Nanobody design against a bacterial dTDP-4-dehydrorhamnose 3,5-epimerase

The site on this bacterial dTDP-4-dehydrorhamnose 3,5-epimerase posed a problem of mixed chemistry. Acidic and basic side chains lay close together, interspersed with polar groups and a few aromatic and aliphatic ones. A binder had to fit this surface while making up for the water it displaced from charged groups. All structures and binding effects described here were predicted by computation and are not experimental findings.

Target sequence: MIHYQADPDLAGVYLIEPDCYGDARGYFAETYRTADFAATVAPRPWVQENESSSVRGVLRGLHLQRGEASQAKLVRCVVGEIIDLIVDLRRDSDTYGQWRSYHLSEQNHRQLYIPREFAHGFLVLSEQAKFLYKVDNGYAPESELCIRYDDPQLAIPWESWGISSEELILSDKDLRGISLADYTASRF

Starting binder, a 124-residue nanobody (VHH): DVQLVESGGGLVQPGGSLRLSCAYSGSTDGISAMDWYRQAPGKERELVAGITFIEALGADSTNYADSVKGRFTISRDSAKNTVYLQMNSLKPEDTAVYYCNAIESFEEPEIKYWGQGTQVTVSS

The predicted pose of the binder on its target:
Amino acid sequence: MIHYQADPDLAGVYLIEPDCYGDARGYFAETYRTADFAATVAPRPWVQENESSSVRGVLRGLHLQRGEASQAKLVRCVVGEIIDLIVDLRRDSDTYGQWRSYHLSEQNHRQLYIPREFAHGFLVLSEQAKFLYKVDNGYAPESELCIRYDDPQLAIPWESWGISSEELILSDKDLRGISLADYTASRF
Amino acid sequence: DVQLVESGGGLVQPGGSLRLSCAYSGSTDGISAMDWYRQAPGKERELVAGITFIEALGADSTNYADSVKGRFTISRDSAKNTVYLQMNSLKPEDTAVYYCNAIESFEEPEIKYWGQGTQVTVSS
Repeated sequence: MIHYQADPDLAGVYLIEPDCYGDARGYFAETYRTADFAATVAPRPWVQENESSSVRGVLRGLHLQRGEASQAKLVRCVVGEIIDLIVDLRRDSDTYGQWRSYHLSEQNHRQLYIPREFAHGFLVLSEQAKFLYKVDNGYAPESELCIRYDDPQLAIPWESWGISSEELILSDKDLRGISLADYTASRF
Repeated sequence: DVQLVESGGGLVQPGGSLRLSCAYSGSTDGISAMDWYRQAPGKERELVAGITFIEALGADSTNYADSVKGRFTISRDSAKNTVYLQMNSLKPEDTAVYYCNAIESFEEPEIKYWGQGTQVTVSS
């Protein structure tokens, strides 16, 4: 069975927990069922699935694609543990500019459903993490934006999760993110 | 394949100005950022200025090393596929070989292309 829990504050966000059945050989979990997902969360025709492997201290994000190429995501951490972080950037949302974090790990089997028009990122807490996600739209570099991880309005407390600012590892692209203020000013 | 050609280096007196150019050609649609680096004799290559192409906003974002802020300006002419570094109030410590760098971004990994470099010498 798969358990779906709507986020109490960010409309349309779901924390998803599959039941995990273990014995001496390991475990089994049904991690996705199309009919249940469509009925409870949203009917999403997933078109692409990606996997990344990252070392401790890696921070990827905060990414989104704008306009018609916007992406909904279903994300999970299949090896290790991460803090997954989302920012509501939906134009007419009552929670615009608010963020939430979720602990996703190999041990808790949690998944996160992220509606379109959210910025998304994650911070690796374990020595290694493998991150797996589905998207309902393909990669569109001309629509891609990155919100700066250390944006002063968001004030995300990355160090509170045990990785100091000196330990953070970001790509050149992610270090070049724009501010939330600039994104807001550019509202199409 | 991306090719980068720098120009505009030379000898200049302290307090003078130079404009470096970096023309980029080839398969350029994937370029997301371009940077100027410099390397003085016996020193490590260091970032001087960067420009990020934000196509989704129709705008560019710039960043500078502390040592050049207020003196150097990076800019782009997309019609000419050229990035410029306007260097004003030049000092002897700005003497270095200046390299253009282009970053082609996929989800991963980032691919970097380098020019051959152009010499800037600031002396009396």

Residues are numbered sequentially along each chain, not by an antibody scheme. All changes were made in the binder, and target residues are marked as such. Each design was built on and compared with the working design, the best one up to that point. Initially this was the starting nanobody, which could not be placed on the target with confidence.

1. The first design combined I54P in CDR2 with I103E and E110L in CDR3, and it ranked lower than the start. Neither sequence had a reliable pose, so there were no contacts to explain the difference. The changes were dropped.

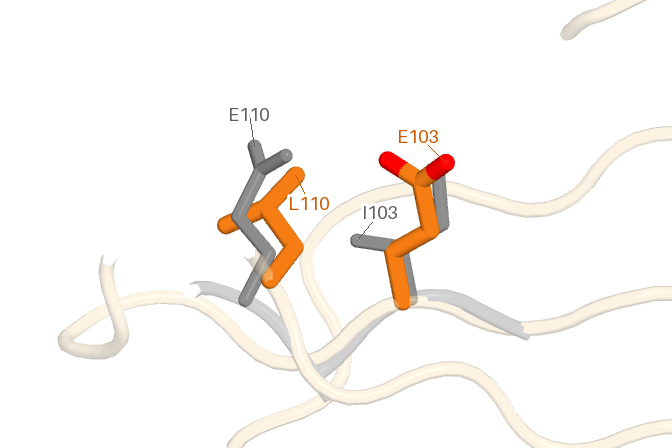
Close-up of I103E and E110L, with old side chains in gray and new ones in orange; target residues, blue in other close-ups, are too distant to be drawn. Only one of the repeated predictions is pictured each time, with dashes for its possible hydrogen bonds; some don't hold up in repeat predictions, and the text doesn't count them.

2. E110H, made alone in CDR3, was computed to be unfavorable. It replaced a carboxylate with a mostly neutral ring, but the binder's placement remained uncertain and offered no structural explanation. E110 was retained.

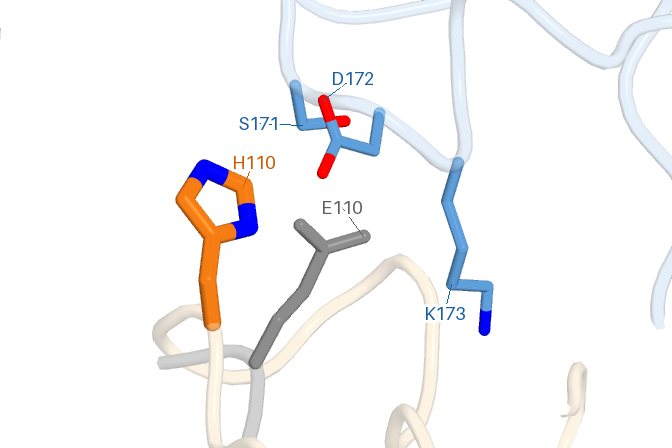
E110H with target residues S171, D172 and K173.

3. E107Q in CDR3 was predicted to be highly advantageous. The nanobody now took up a well-defined pose, in which Q107 hydrogen-bonded to target Y133 and lay against target Y139, while its backbone formed hydrogen bonds with target Y139 and K173. Glutamine is about the size of glutamate, but it is neutral and can donate hydrogen bonds as well as accept them. It probably allowed the loop to settle here without the cost of burying a charge. This became the working design.

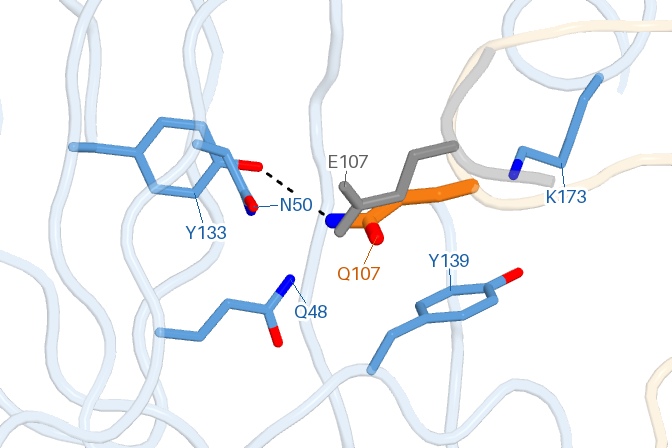
E107Q with target residues Q48, N50, Y133, Y139 and K173.

4. For D35V in CDR1, the predicted effect was strongly negative. D35 had formed a salt bridge with target R176, which the small, nonpolar valine could not replace, and the pose became unreliable. The result suggested that this charge pair helped anchor the nanobody, and D35 stayed.

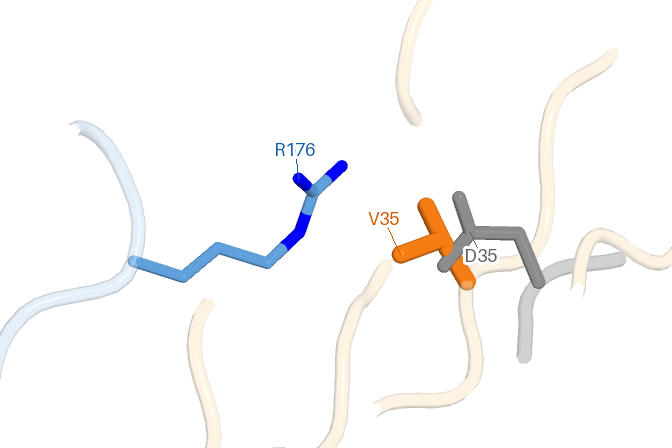
D35V with target residue R176.

5. D29Y in CDR1 and I54R in CDR2 together ranked higher. Position 29 made no lasting contact with the target as either residue. I54 had only grazed target L145 and I178, whereas R54 packed against target I178 and hydrogen-bonded to the backbone of target R176. Nearby, binder L57 also gained contact with target I178. Arginine's long aliphatic stem and polar tip seemed to suit a hydrophobic patch beside exposed backbone, although neither change was tested alone. Both entered the working design.

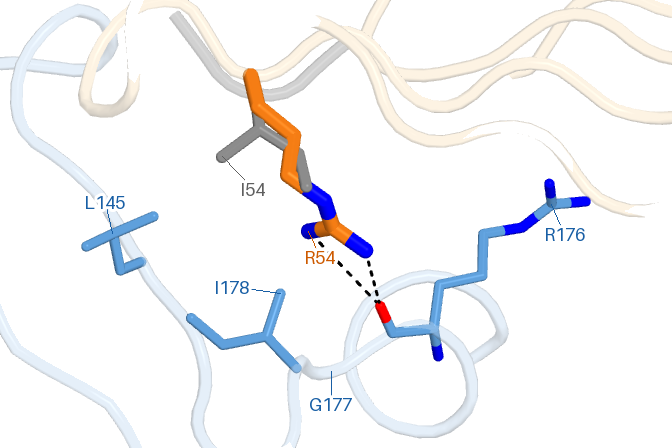
I54R with target residues L145, R176, G177 and I178.

6. S105N in CDR3 was predicted to be harmful. Serine had made only marginal contact with target K173, and the larger asparagine rested against target P141. However, binder Q107 lost its hydrogen bond to target Y133 and its backbone hydrogen bond to target K173. Binder E108 was no longer close to the like charge of target D174, but that relief was evidently not enough. The extra bulk may have shifted the loop, and S105 was kept.

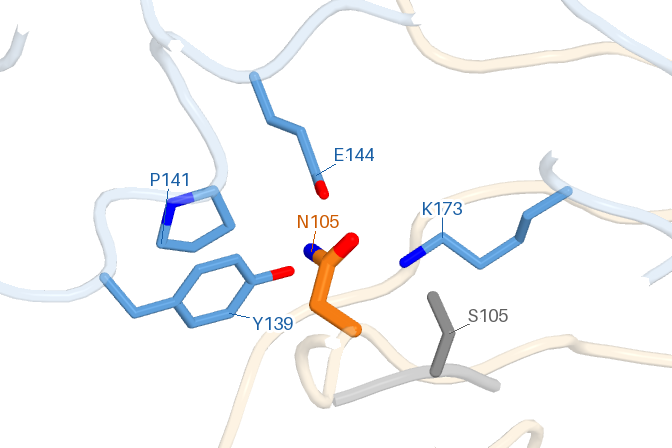
S105N with target residues Y139, P141, E144 and K173.

7. A design carrying R54S, A56Q and L57D, all in CDR2, ranked far lower. Before the changes, R54 had engaged target R176 and I178, and L57 had covered target L145 and I178. A56 had fitted against target S143 and L145, with a main-chain hydrogen bond to the backbone of target E142. Afterwards no dependable pose remained. Shortening residue 54, enlarging residue 56 and placing a charge on a hydrophobic patch were all plausible causes, but they could not be separated. None was adopted.

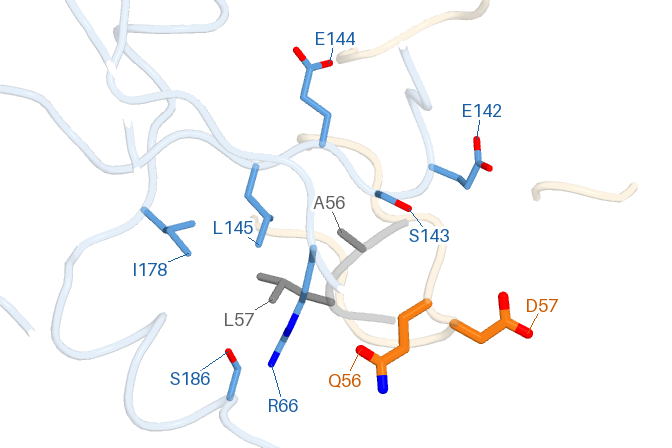
A56Q and L57D with target residues including E142, S143, L145 and I178.

8. Pairing D35R in CDR1 with S105D in CDR3 was computed to be very unfavorable. The salt bridge from D35 to target R176 and the light contact of S105 with target K173 gave way to an uncertain placement. An arginine at position 35 would be expected to repel target R176, in keeping with design 4, though S105D may also have contributed. The working design was unchanged.

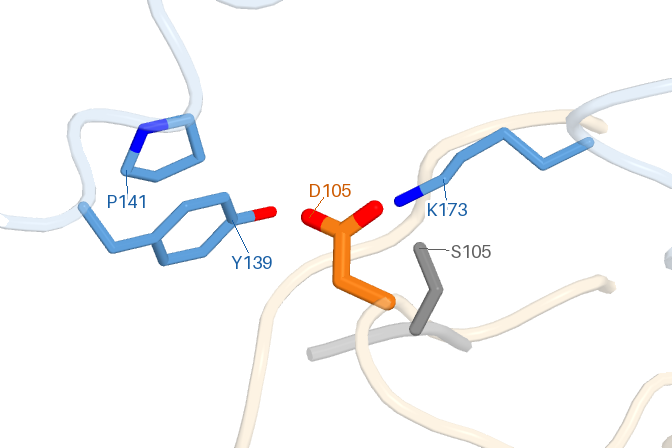
S105D with target residues Y139, P141 and K173.

9. A33K in CDR1, I51F in CDR2 and F106Q in CDR3 were together predicted to be severely damaging. A33 had packed against target R176, I51 had brushed the same residue, and F106 had lightly touched target Y139. The new design could not be positioned reliably. A positive charge and added bulk beside the target arginine may have been responsible, as may the loss of the aromatic ring at position 106. All were discarded.

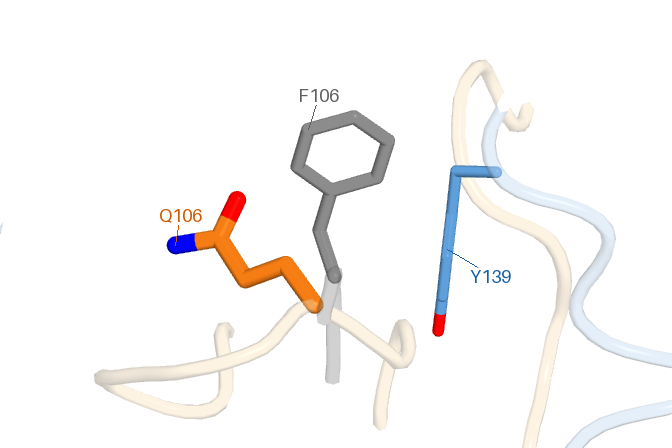
F106Q with target residue Y139.

10. The combination of A33E in CDR1 and E108Y in CDR3 ranked much lower. A33 had rested on target R176. E108 had formed a salt bridge with target R60 and a hydrogen bond with target H63, despite lying near the acidic target D174. With both replaced, the model gave no clear pose. Tyrosine could not supply the charge that paired with target R60, which was a likely cause, but A33E was not ruled out. Neither change was kept.

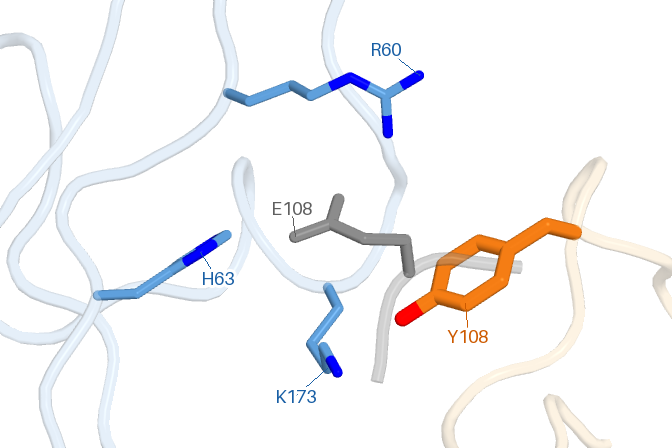
E108Y with target residues R60, H63 and K173.

11. E55P in CDR2, with F106Y and P109I in CDR3, had a positive predicted effect. P55 packed against target E142 as E55 had, but without setting one acid beside another, and proline may also have stiffened the loop. Y106 lay against target Y139, which phenylalanine had only skimmed. Position 109 had no persistent contact before or after. Elsewhere, binder T52 gained a hydrogen bond to target R176, and E108 packed onto target R60. Binder Q107 gained a hydrogen bond to target Q48 and lost the one to target Y133. The credit could not be divided, and all three changes joined the working design.

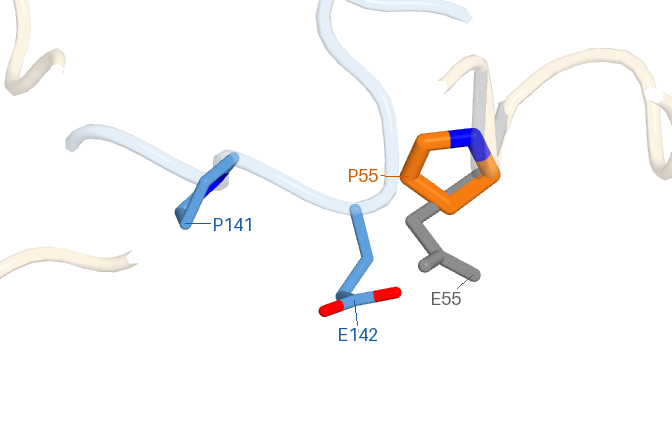
E55P with target residues P141 and E142.

12. R54H and A56S in CDR2 were jointly computed to be unfavorable. Histidine still packed on target I178 but lacked arginine's hydrogen bond to the backbone of target R176. S56 preserved the contacts of alanine with target E142, S143 and L145 and added a hydrogen bond to the backbone of target E144, but its own backbone no longer bonded to target R66. Binder T52 also lost its hydrogen bond to target R176. The new bond apparently did not cover these losses, and R54 and A56 remained.

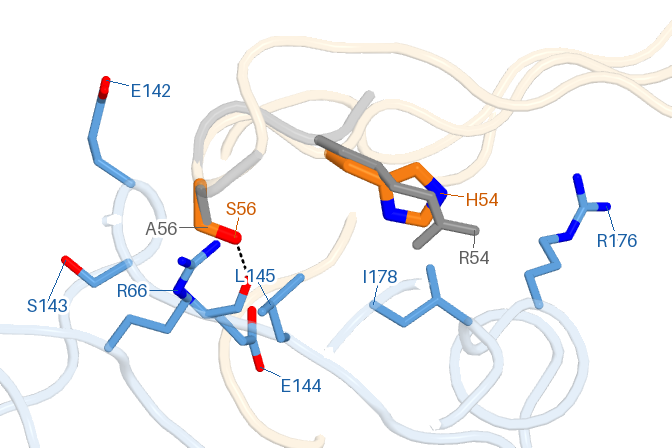
R54H and A56S with target residues including R66, E142, E144, R176 and I178.

13. With A33Q in CDR1, I51W in CDR2 and I103V in CDR3, the design ranked lower. Q33 continued to pack on target R176 and added a hydrogen bond to it, but binder T52 lost both its bond and its packing there. W51 gave up the faint contact of isoleucine with that arginine, and the shorter V103 scarcely reached target D172, against which I103 had packed. These losses seemed to outweigh the gain, and the set was rejected.

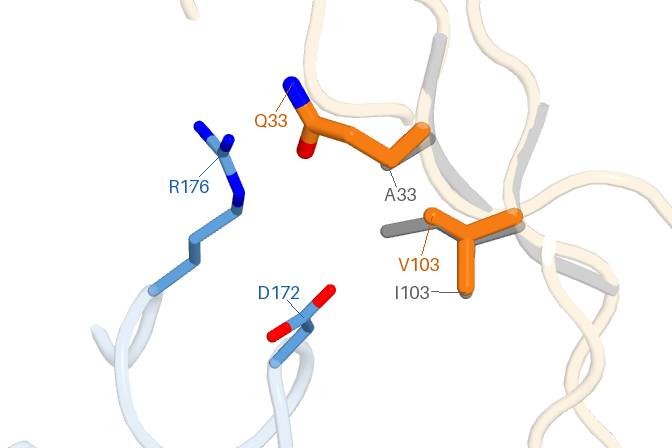
A33Q and I103V with target residues D172 and R176.

14. D35N in CDR1 plus L57Y in CDR2 was predicted to be very harmful. Y57 kept the contacts of leucine with target L145 and I178, extended to target F188 and hydrogen-bonded to the backbone of target C146. The neutral N35, however, lost the salt bridge to target R176 and made no stable contact. Binder A33 also came away from target R176, R54 came away from target I178, and A56 lost its main-chain bond to target E142. The missing charge fitted designs 4 and 8, although the bulkier tyrosine could also have displaced CDR2. Both changes were dropped.

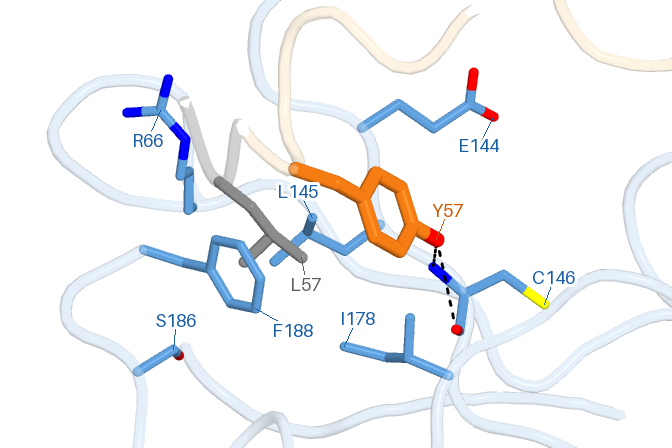
L57Y with target residues including L145, C146, I178 and F188.

15. The predicted effect of A33D in CDR1 with Q107L in CDR3 was negative. D33 still packed on target R176 and added a salt bridge to it, while binder T52 lost its hydrogen bond and packing there, as in design 13. L107 kept the backbone bonds to target Y139 and K173 and the packing on target Y139, but could not make glutamine's hydrogen bonds to target Q48 and N50. Binder E108 also stopped packing on target R60. The added salt bridge seemingly failed to compensate, and the working design stood.

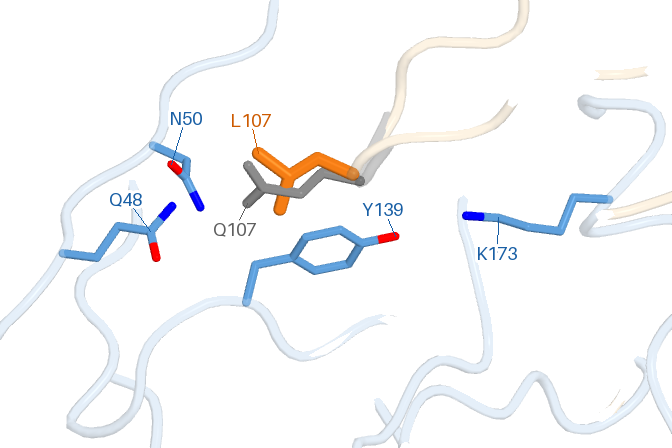
Q107L with target residues Q48, N50, Y139 and K173.

The best design overall was design 11, which carried D29Y, I54R, E55P, F106Y, E107Q and P109I. It ranked far higher than the start and had a confidently predicted interface.

Final sequence: DVQLVESGGGLVQPGGSLRLSCAYSGSTYGISAMDWYRQAPGKERELVAGITFRPALGADSTNYADSVKGRFTISRDSAKNTVYLQMNSLKPEDTAVYYCNAIESYQEIEIKYWGQGTQVTVSS

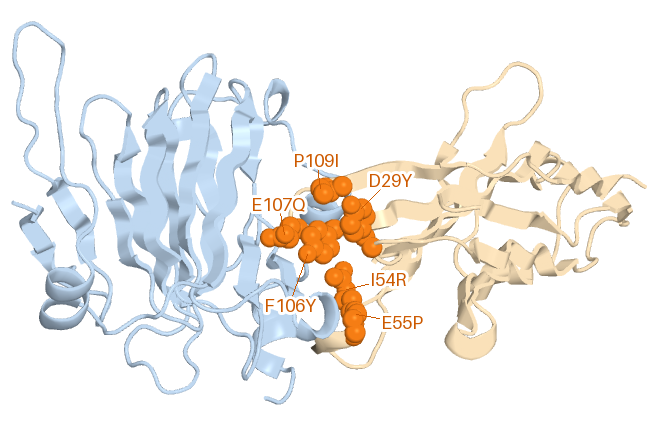
The final complex, with the target in pale blue, the binder in pale orange and side chains that differ from the start as orange spheres.

The predictions favored a binder that surrounded target R176 with an acid at position 35, a small alanine at 33 and a hydrogen-bonding threonine at 52. In CDR2 they favored a long arginine at 54 to reach the target backbone, proline at 55 beside target E142, a compact alanine at 56, and leucine at 57 on target L145 and I178. In CDR3 they favored a neutral amide at 107 for target Q48 and N50, an acid at 108 for target R60 and H63, tyrosine at 106 against target Y139, and a small serine at 105. Binder I103, E110 and K112 completed the interface around target D172, with K112 supplying a salt bridge. Much of this rested on combined changes, and E107Q was the only improvement isolated.

The predictions argued against removing the negative charge at position 35 or having one at 107, and, less directly, against enlarging position 33, placing a charge at 57 or losing the acid at 108. They did not favor a new contact that came at the expense of the surrounding hydrogen bonds and packing.